User: The target is a predicted coiled-coil protein from almond, Prunus dulcis: MAEHKVQNKYHARDLDPSKLPKGRKPKNQQKKVCMMLPMSICCNTCGNYISEGTKFNSRKEDAAGENYFGEQILRFYFKCTKCSVELVMKTDLQNSDYVVEAGARRNFEP

The starting nanobody, numbered sequentially along its chain, is: QVQLQESGGGLVQAGGSLRLSCAASEHISSLYRMGWFRQAPGKEREFVAAIRWSDGITYYADSVKGRFTISRDNAKRTQYLQMSSLKPEDTAVYYCAAALLLPSYRPGLFKLYWGQGTQVTVSS

Here is the predicted structure of the unmutated complex.
């Protein structure tokens, strides 16, 4: 059962829009999620290898204007464990999987 | 493994109506939503409508809003697509889809299952 996203917006007018990525919500409107990395990845910035199953704190939001089968596509922001660069994943609902959207590449190693 | 059985396709005149049905093969406690996609020759499969199973909230593609209505009969594990004001552009194979919630640590995912498809042809 999927939960409806709950938005708790306070003082949103205090945010500087020029610091927000296009389509990205401010951090106070994103939800914190502890999750396990669903695949192994390699950071594009520093080459760090991060194994499937590594626990991460991430920030979750709806990917504005993206949905599949009436379900909102979700975007997750987290940080490389070595260099702290931002990494981005999205749900890929058609394939019941995630895709790496930015900052890293998926390792398809056995 | 869920199996989906579509029915109700056929040939209809523009402006006419048609009702599609899709039944799941057995009771599914993890059934999250059901709905329809369609695929015209030479085109990609496109979303048409969906209904969330728990509460009946509906979702429609812009191209069908106001003309198509999706509903469900929870006891029969059956969903219905009432199509009205049909246009030749609605001609396609219509596929029933069901999403089952996966028990996992991976938030936001579901598993999709597909029916065999039923042809809808709208003549001008």
């Amino acid at each position: 059962m999927a939960e409806h996203k709950v938005q708790n917006k306070y003082h949103a007018r205090d945010l500087d829009p020029s610091k927000l990525p296009k389509g990205r919500k401010p951090k106070n409107q994103q939800k914190k999620v502890c999750m396990m990395l669903p695949m192994s990845i390699c950071c594009n910035t520093c080459g760090n290898y991060i194994s499937e199953g590594t626990k991460f704190n991430s920030r979750k939001e709806d990917a504005a204007g993206e949905n599949y089968f009436g379900e909102q596509i979700l975007r997750f922001y987290f940080k490389c464990t070595k260099c702290s660069v931002e990494l981005v994943m999205k749900t890929d609902l058609q394939n019941s999987d995630y895709v790496v959207e930015a900052g890293a590449r998926r390792n398809f190693e056995p | 493994q869920v199996q989906l059985q579509e029915s109700g396709g056929g040939l209809v005149q523009a402006g006419g109506s048609l009702r599609l049905s899709c039944a799941a093969s057995e009771h599914i406690s993890s059934l999250y939503r059901m709905g329809w996609f369609r695929q015209a020759p030479g085109k990609e499969r496109e979303f048409v409508a969906a209904i969330r199973w728990s509460d009946g909230i509906t979702y429609y593609a812009d191209s069908v809003k106001g003309r198509f209505t999706i509903s469900r009969d929870n006891a029969k594990r059956t969903q219905y697509l009432q199509m009205s004001s049909l246009k030749p552009e609605d001609t396609a194979v219509y596929y029933c889809a069901a999403a089952l919630l996966l028990p996992s640590y991976r938030p936001g995912l579901f598993k999709l299952y597909w029916g065999q498809g039923t042809q809808v042809t709208v003549s001008s």

Model: All structures and outcomes here are computed predictions, and none is confirmed by experiment.

User: What does Arg106Leu/Leu112Lys do to the nanobody?

Model: It is strongly disfavored by the calculation. In the starting CDR3 loop, the Arg106 backbone hydrogen-bonds to target Tyr98, and Leu112 rests against target Tyr68 and Phe69. The candidate cannot be placed reliably. A charge beside those rings may be costly, though either mutation could be responsible.

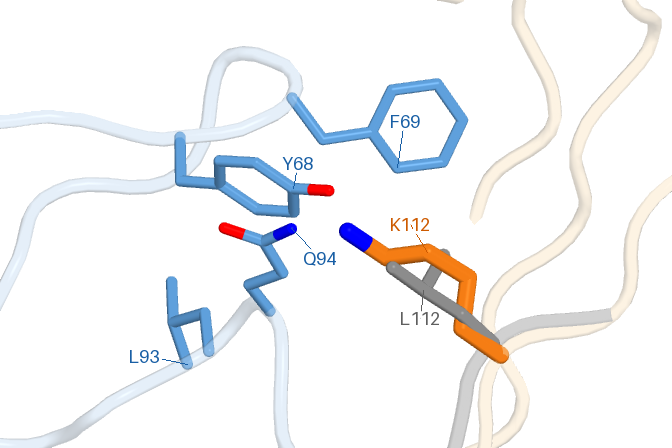
Leu112Lys is overlaid on the earlier pose near target Tyr68 and Phe69, with the old side chain gray, the new orange and target residues blue. Dashes in these pictures mark polar contacts in a single prediction; some don't hold up in repeat predictions, and the text doesn't count them.

User: What about Ala97Met/Ala99Met?

Model: The pair is expected to hurt. Both CDR3 alanines contact target Phe69, as do the methionines, with Met99 also reaching target Glu71. However, binder Ala50 and Phe110 lose Phe69, and binder Tyr59 loses target Gly70. Two long side chains may crowd this pocket.

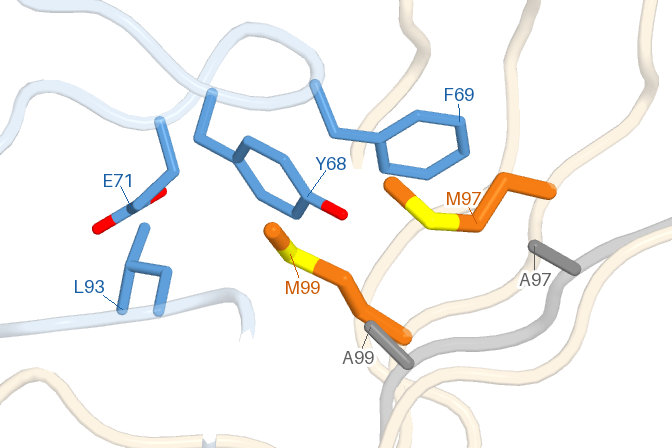
Ala97Met/Ala99Met is shown with target Phe69 and Glu71.

User: And Tyr32Phe/Met34Leu/Leu109Val?

Model: This candidate is predicted to bind more weakly. In CDR1, removing the Tyr32 hydroxyl costs a hydrogen bond to target Glu71, while residue 34 only grazes target Phe69 either way. In CDR3, the shorter Val109 keeps target Thr91 and Tyr98 but trades Ser96 and Asp97 for Leu93. Either loss could matter.

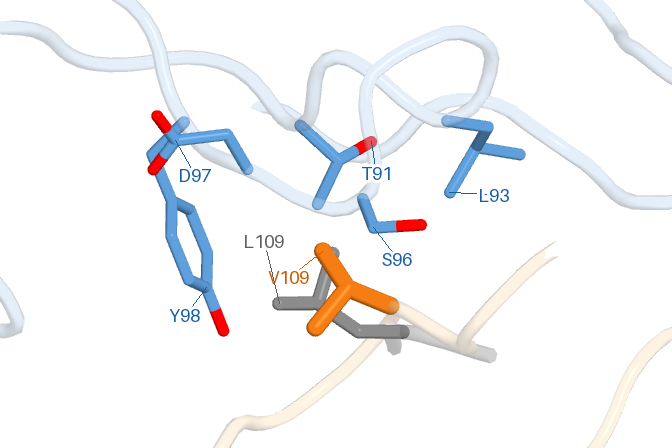
Leu109Val appears among target Thr91, Leu93, Ser96, Asp97 and Tyr98.

User: How does Tyr32Phe/Gly35Asp/Phe110Gly fare?

Model: By the model it is much less likely to bind, and its placement is uncertain. It removes the Tyr32 hydroxyl and the CDR3 ring that meets target Phe69, Glu71 and Leu93, and puts a CDR1 charge near Phe69. All three plausibly contribute.

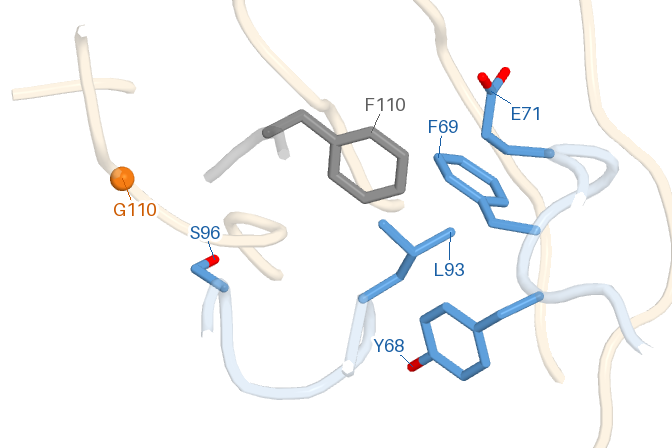
Phe110Gly is overlaid on the earlier pose near target Phe69, Glu71 and Leu93.

User: What about Phe110Tyr alone?

Model: It is expected to reduce affinity sharply. Phe110 lies against target Phe69, Glu71 and Leu93, with its backbone bonded to target Ser96, yet one added hydroxyl leaves no dependable pose. The site may lack room or a partner for that polar group.

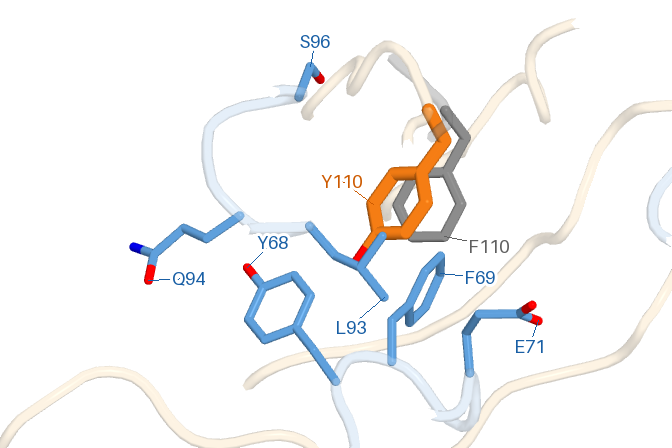
Phe110Tyr is overlaid on the earlier pose near target Phe69, Leu93 and Ser96.

User: And Arg33Asp/Arg106Lys?

Model: The calculation strongly disfavors it and gives no trustworthy complex. Arg33 in CDR1 forms a salt bridge with target Glu71 and hydrogen-bonds to the backbone of target Phe69 and Gly70. Aspartate would probably break these links and repel Glu71. Lysine at 106 seems milder, but is not tested separately.

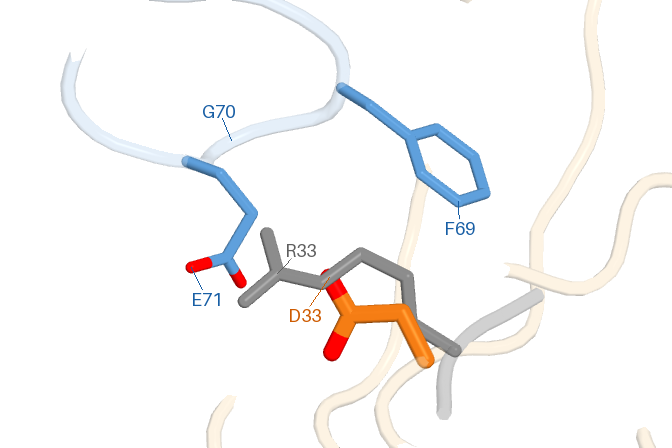
Arg33Asp is shown with target Phe69, Gly70 and Glu71.

User: What does Leu101Lys do?

Model: It is expected to help, and this candidate becomes the working design. Neither side chain at this CDR3 position touches the target consistently, so contacts do not explain the gain.

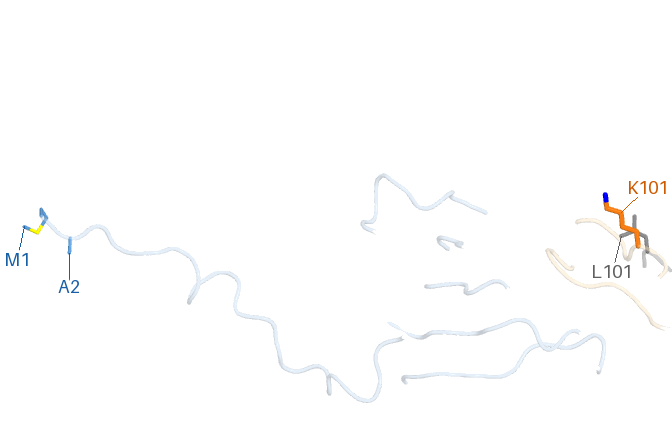
Leu101Lys is shown with target Met1 and Ala2.

User: How about Ser104Lys/Arg106Tyr?

Model: This candidate is predicted to bind more tightly, and both mutations are kept. In the working design, Arg106 only skims target Pro38 and Tyr98, whereas Tyr106 settles against target Met36 and Pro38. Position 104 goes from no regular contact to brushing target Cys34, and binder Tyr105 gains target Cys34 and Lys55. The benefit may come from two rings covering a largely nonpolar patch.

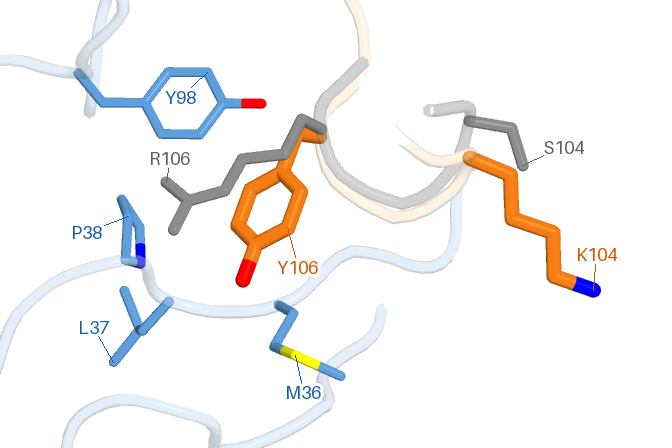
Ser104Lys/Arg106Tyr is shown with target Met36, Pro38 and Tyr98.

User: And Arg52Asn/Ala99Leu/Tyr106Phe?

Model: It is favored by the calculation and becomes the working design. Residue 52 in CDR2 has no lasting target contact before or after. Leu99 retains alanine's contact with target Phe69, although binder Phe110 loses its own, and Phe106 keeps target Met36 and Pro38. Leucine may fill the space around Phe69 better, but its effect is not isolated.

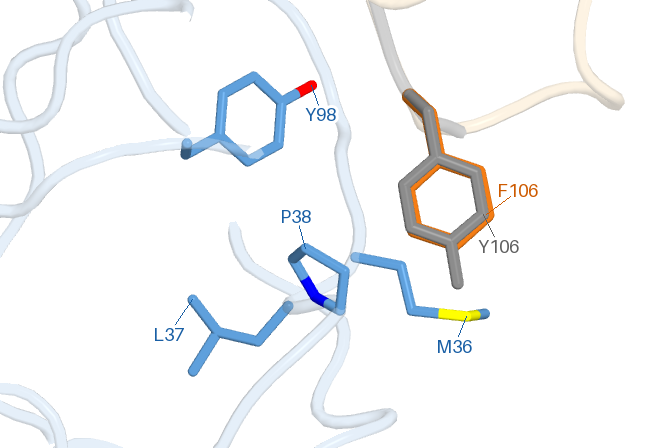
Tyr106Phe is shown beside target Met36 and Pro38.

User: What happens with Tyr105Asn/Gly108Glu/Leu109Asp?

Model: It is expected to hurt badly. Binder Tyr105 now contacts target Cys34, Met35, Met36 and Lys55 and pairs backbones with Met36, all of which asparagine loses. Asp109 merely grazes target Tyr98, where leucine spans Thr91 and Ser96 through Tyr98. Glu108, replacing a lightly touching glycine, gains a backbone hydrogen bond to Tyr98, but binder Phe110 loses its bond to Ser96. These polar replacements probably cover the target's strands poorly.

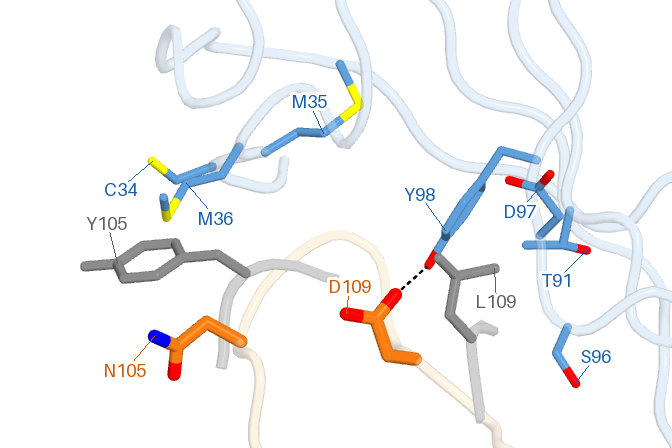
Tyr105Asn/Leu109Asp is shown with target Cys34, Met36, Thr91 and Tyr98.

User: What about Tyr59Thr/Phe106Tyr/Phe110His?

Model: By the model, it is less likely to bind. Residue 59 in CDR2 still meets target Gly70, and residue 106 keeps its partners. His110 holds target Leu93 and Ser96 but gives up Glu71, while binder Leu109 loses target Thr91. The smaller, more polar ring is a plausible cause.

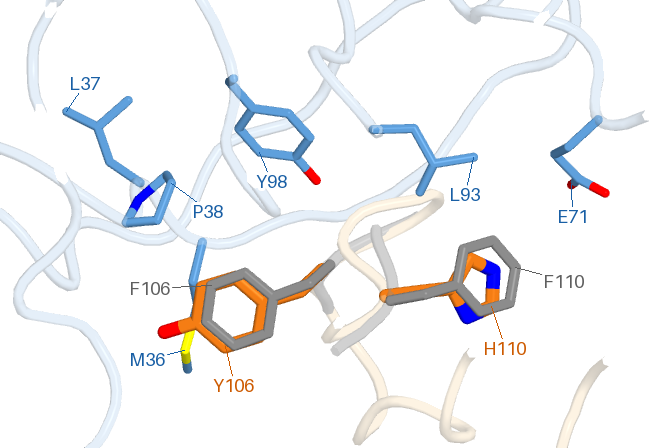
Phe106Tyr/Phe110His is shown with target Met36, Pro38, Glu71 and Leu93.

User: And Phe106Tyr by itself?

Model: Predicted binding is essentially unchanged, so Phe106 stays. Both rings lie against target Met36 and Pro38. This suggests that the earlier gain owes more to Arg52Asn, Ala99Leu or both than to removing the hydroxyl.

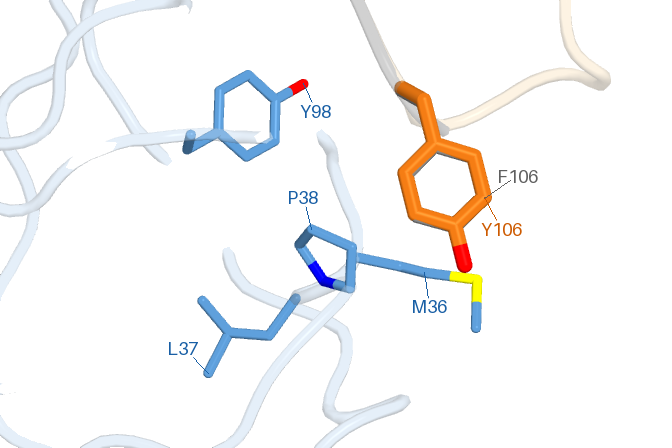
Phe106Tyr is shown beside target Met36 and Pro38.

User: How does Leu99Ile/Phe106Gln do?

Model: It is predicted to bind far more weakly. Ile99 still touches target Phe69, but Gln106 exchanges target Met36 and Pro38 for a backbone hydrogen bond to Tyr98. Binder Tyr32 also loses target Glu71. The missing ring probably matters, though isoleucine's branching may too.

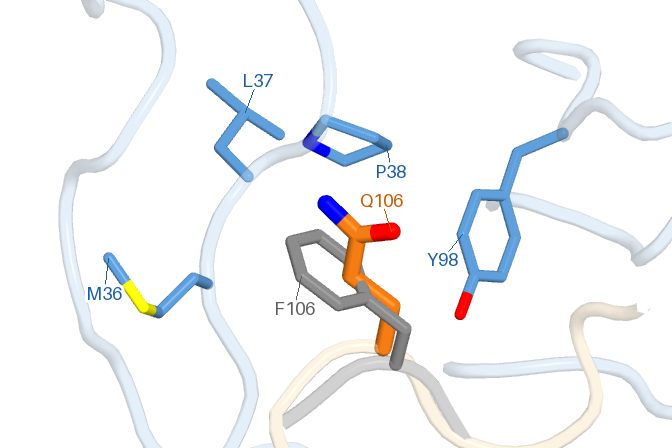
Phe106Gln is shown with target Met36, Pro38 and Tyr98.

User: And Leu99Thr/Tyr105Ala?

Model: This pair is heavily disfavored by the calculation. Thr99 keeps target Phe69, but Ala105 loses all of tyrosine's steady contacts, and binder Phe106 leaves target Met36 and Pro38. Tyr105 may anchor this stretch of CDR3, although the more polar residue 99 could share the blame.

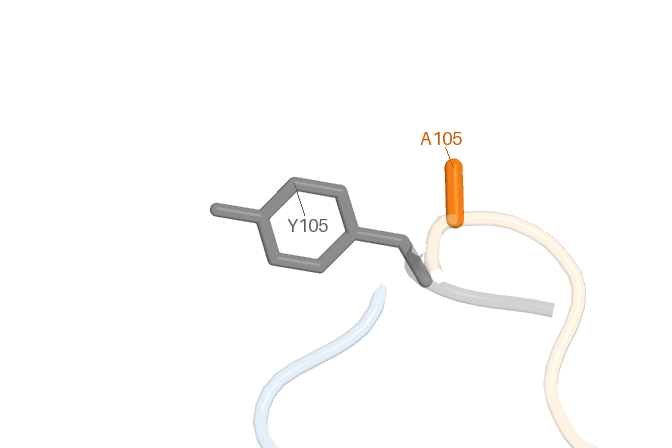
Tyr105Ala is shown with the old binder overlaid on the new pose and no target residue near enough to draw.

User: What about Ile57Ser/Phe106Tyr/Phe110His?

Model: It is expected to reduce affinity. Residue 57 in CDR2 has no persistent contact in either form, and Tyr106 keeps target Met36 and Pro38. His110 again loses target Glu71. Since Phe106Tyr alone is neutral, histidine is the likeliest cause.

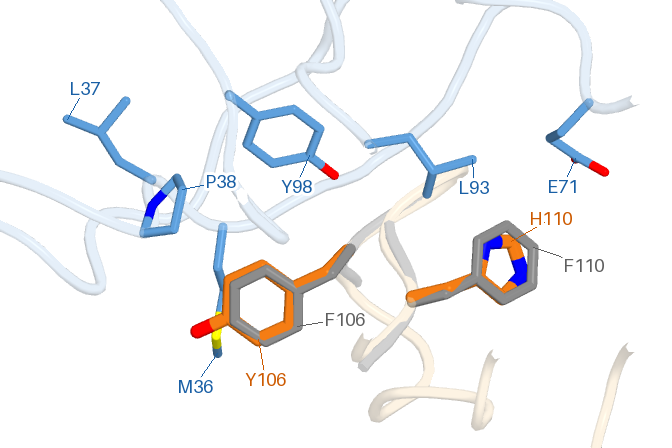
Phe106Tyr/Phe110His appears near target Met36, Pro38, Glu71 and Leu93.

User: And Leu109Val/Phe110Leu?

Model: The model makes it far less likely to bind. Val109 retains only target Tyr98, and Leu110 keeps target Glu71 but loses Leu93 and the Ser96 hydrogen bond. Binder Leu99 picks up Leu93, but binder Tyr105 loses target Cys34, Met35 and its backbone bond to Met36. Shrinking both residues seems to unsettle the wider loop.

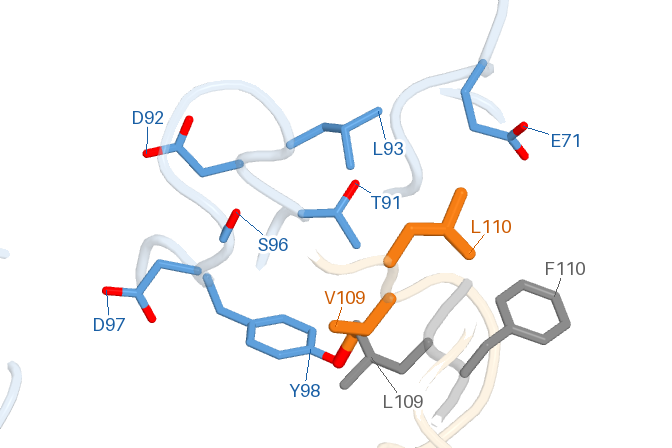
Leu109Val/Phe110Leu is shown with target Glu71, Leu93, Ser96 and Tyr98.

User: Which design comes out best, and what does this target want?

Model: The best carries Arg52Asn/Ala99Leu/Leu101Lys/Ser104Lys/Arg106Phe. It has a confidently modelled interface and is predicted to bind far more tightly than the start: QVQLQESGGGLVQAGGSLRLSCAASEHISSLYRMGWFRQAPGKEREFVAAINWSDGITYYADSVKGRFTISRDNAKRTQYLQMSSLKPEDTAVYYCAALLKLPKYFPGLFKLYWGQGTQVTVSS

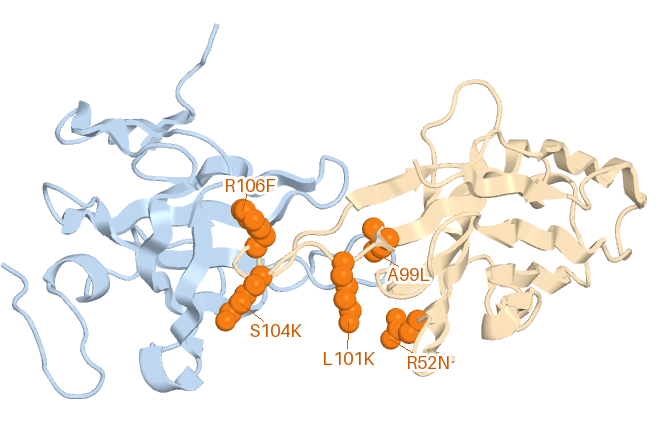
The whole complex shows the target pale blue and the binder pale orange, with side chains that differ from the start as orange spheres.

The predictions favor a nonpolar pocket around target Phe69, built from binder Phe37, Phe47, Ala50, Ala97, Leu99 and Leu112. Beside it, binder Tyr32 and Arg33 offer a hydroxyl and a positive charge to target Glu71. Along the target's strands, they favor a CDR3 with tyrosine at 105, phenylalanine or tyrosine at 106, leucine at 109 and phenylalanine at 110. The backbones of binder residues 105, 107 and 110 hydrogen-bond to target Met36, Tyr98 and Ser96, respectively. Binder Lys101 is also favored, for no evident contact reason.

The clearest thing to avoid in the binder is tyrosine at 110. On the less direct evidence of combined mutations, the predictions also disfavor paired methionines at 97 and 99, acidic residues at 33 or 35, lysine at 112, and smaller or more polar replacements for the side chains at 105, 109 and 110 or the aromatic ring at 106.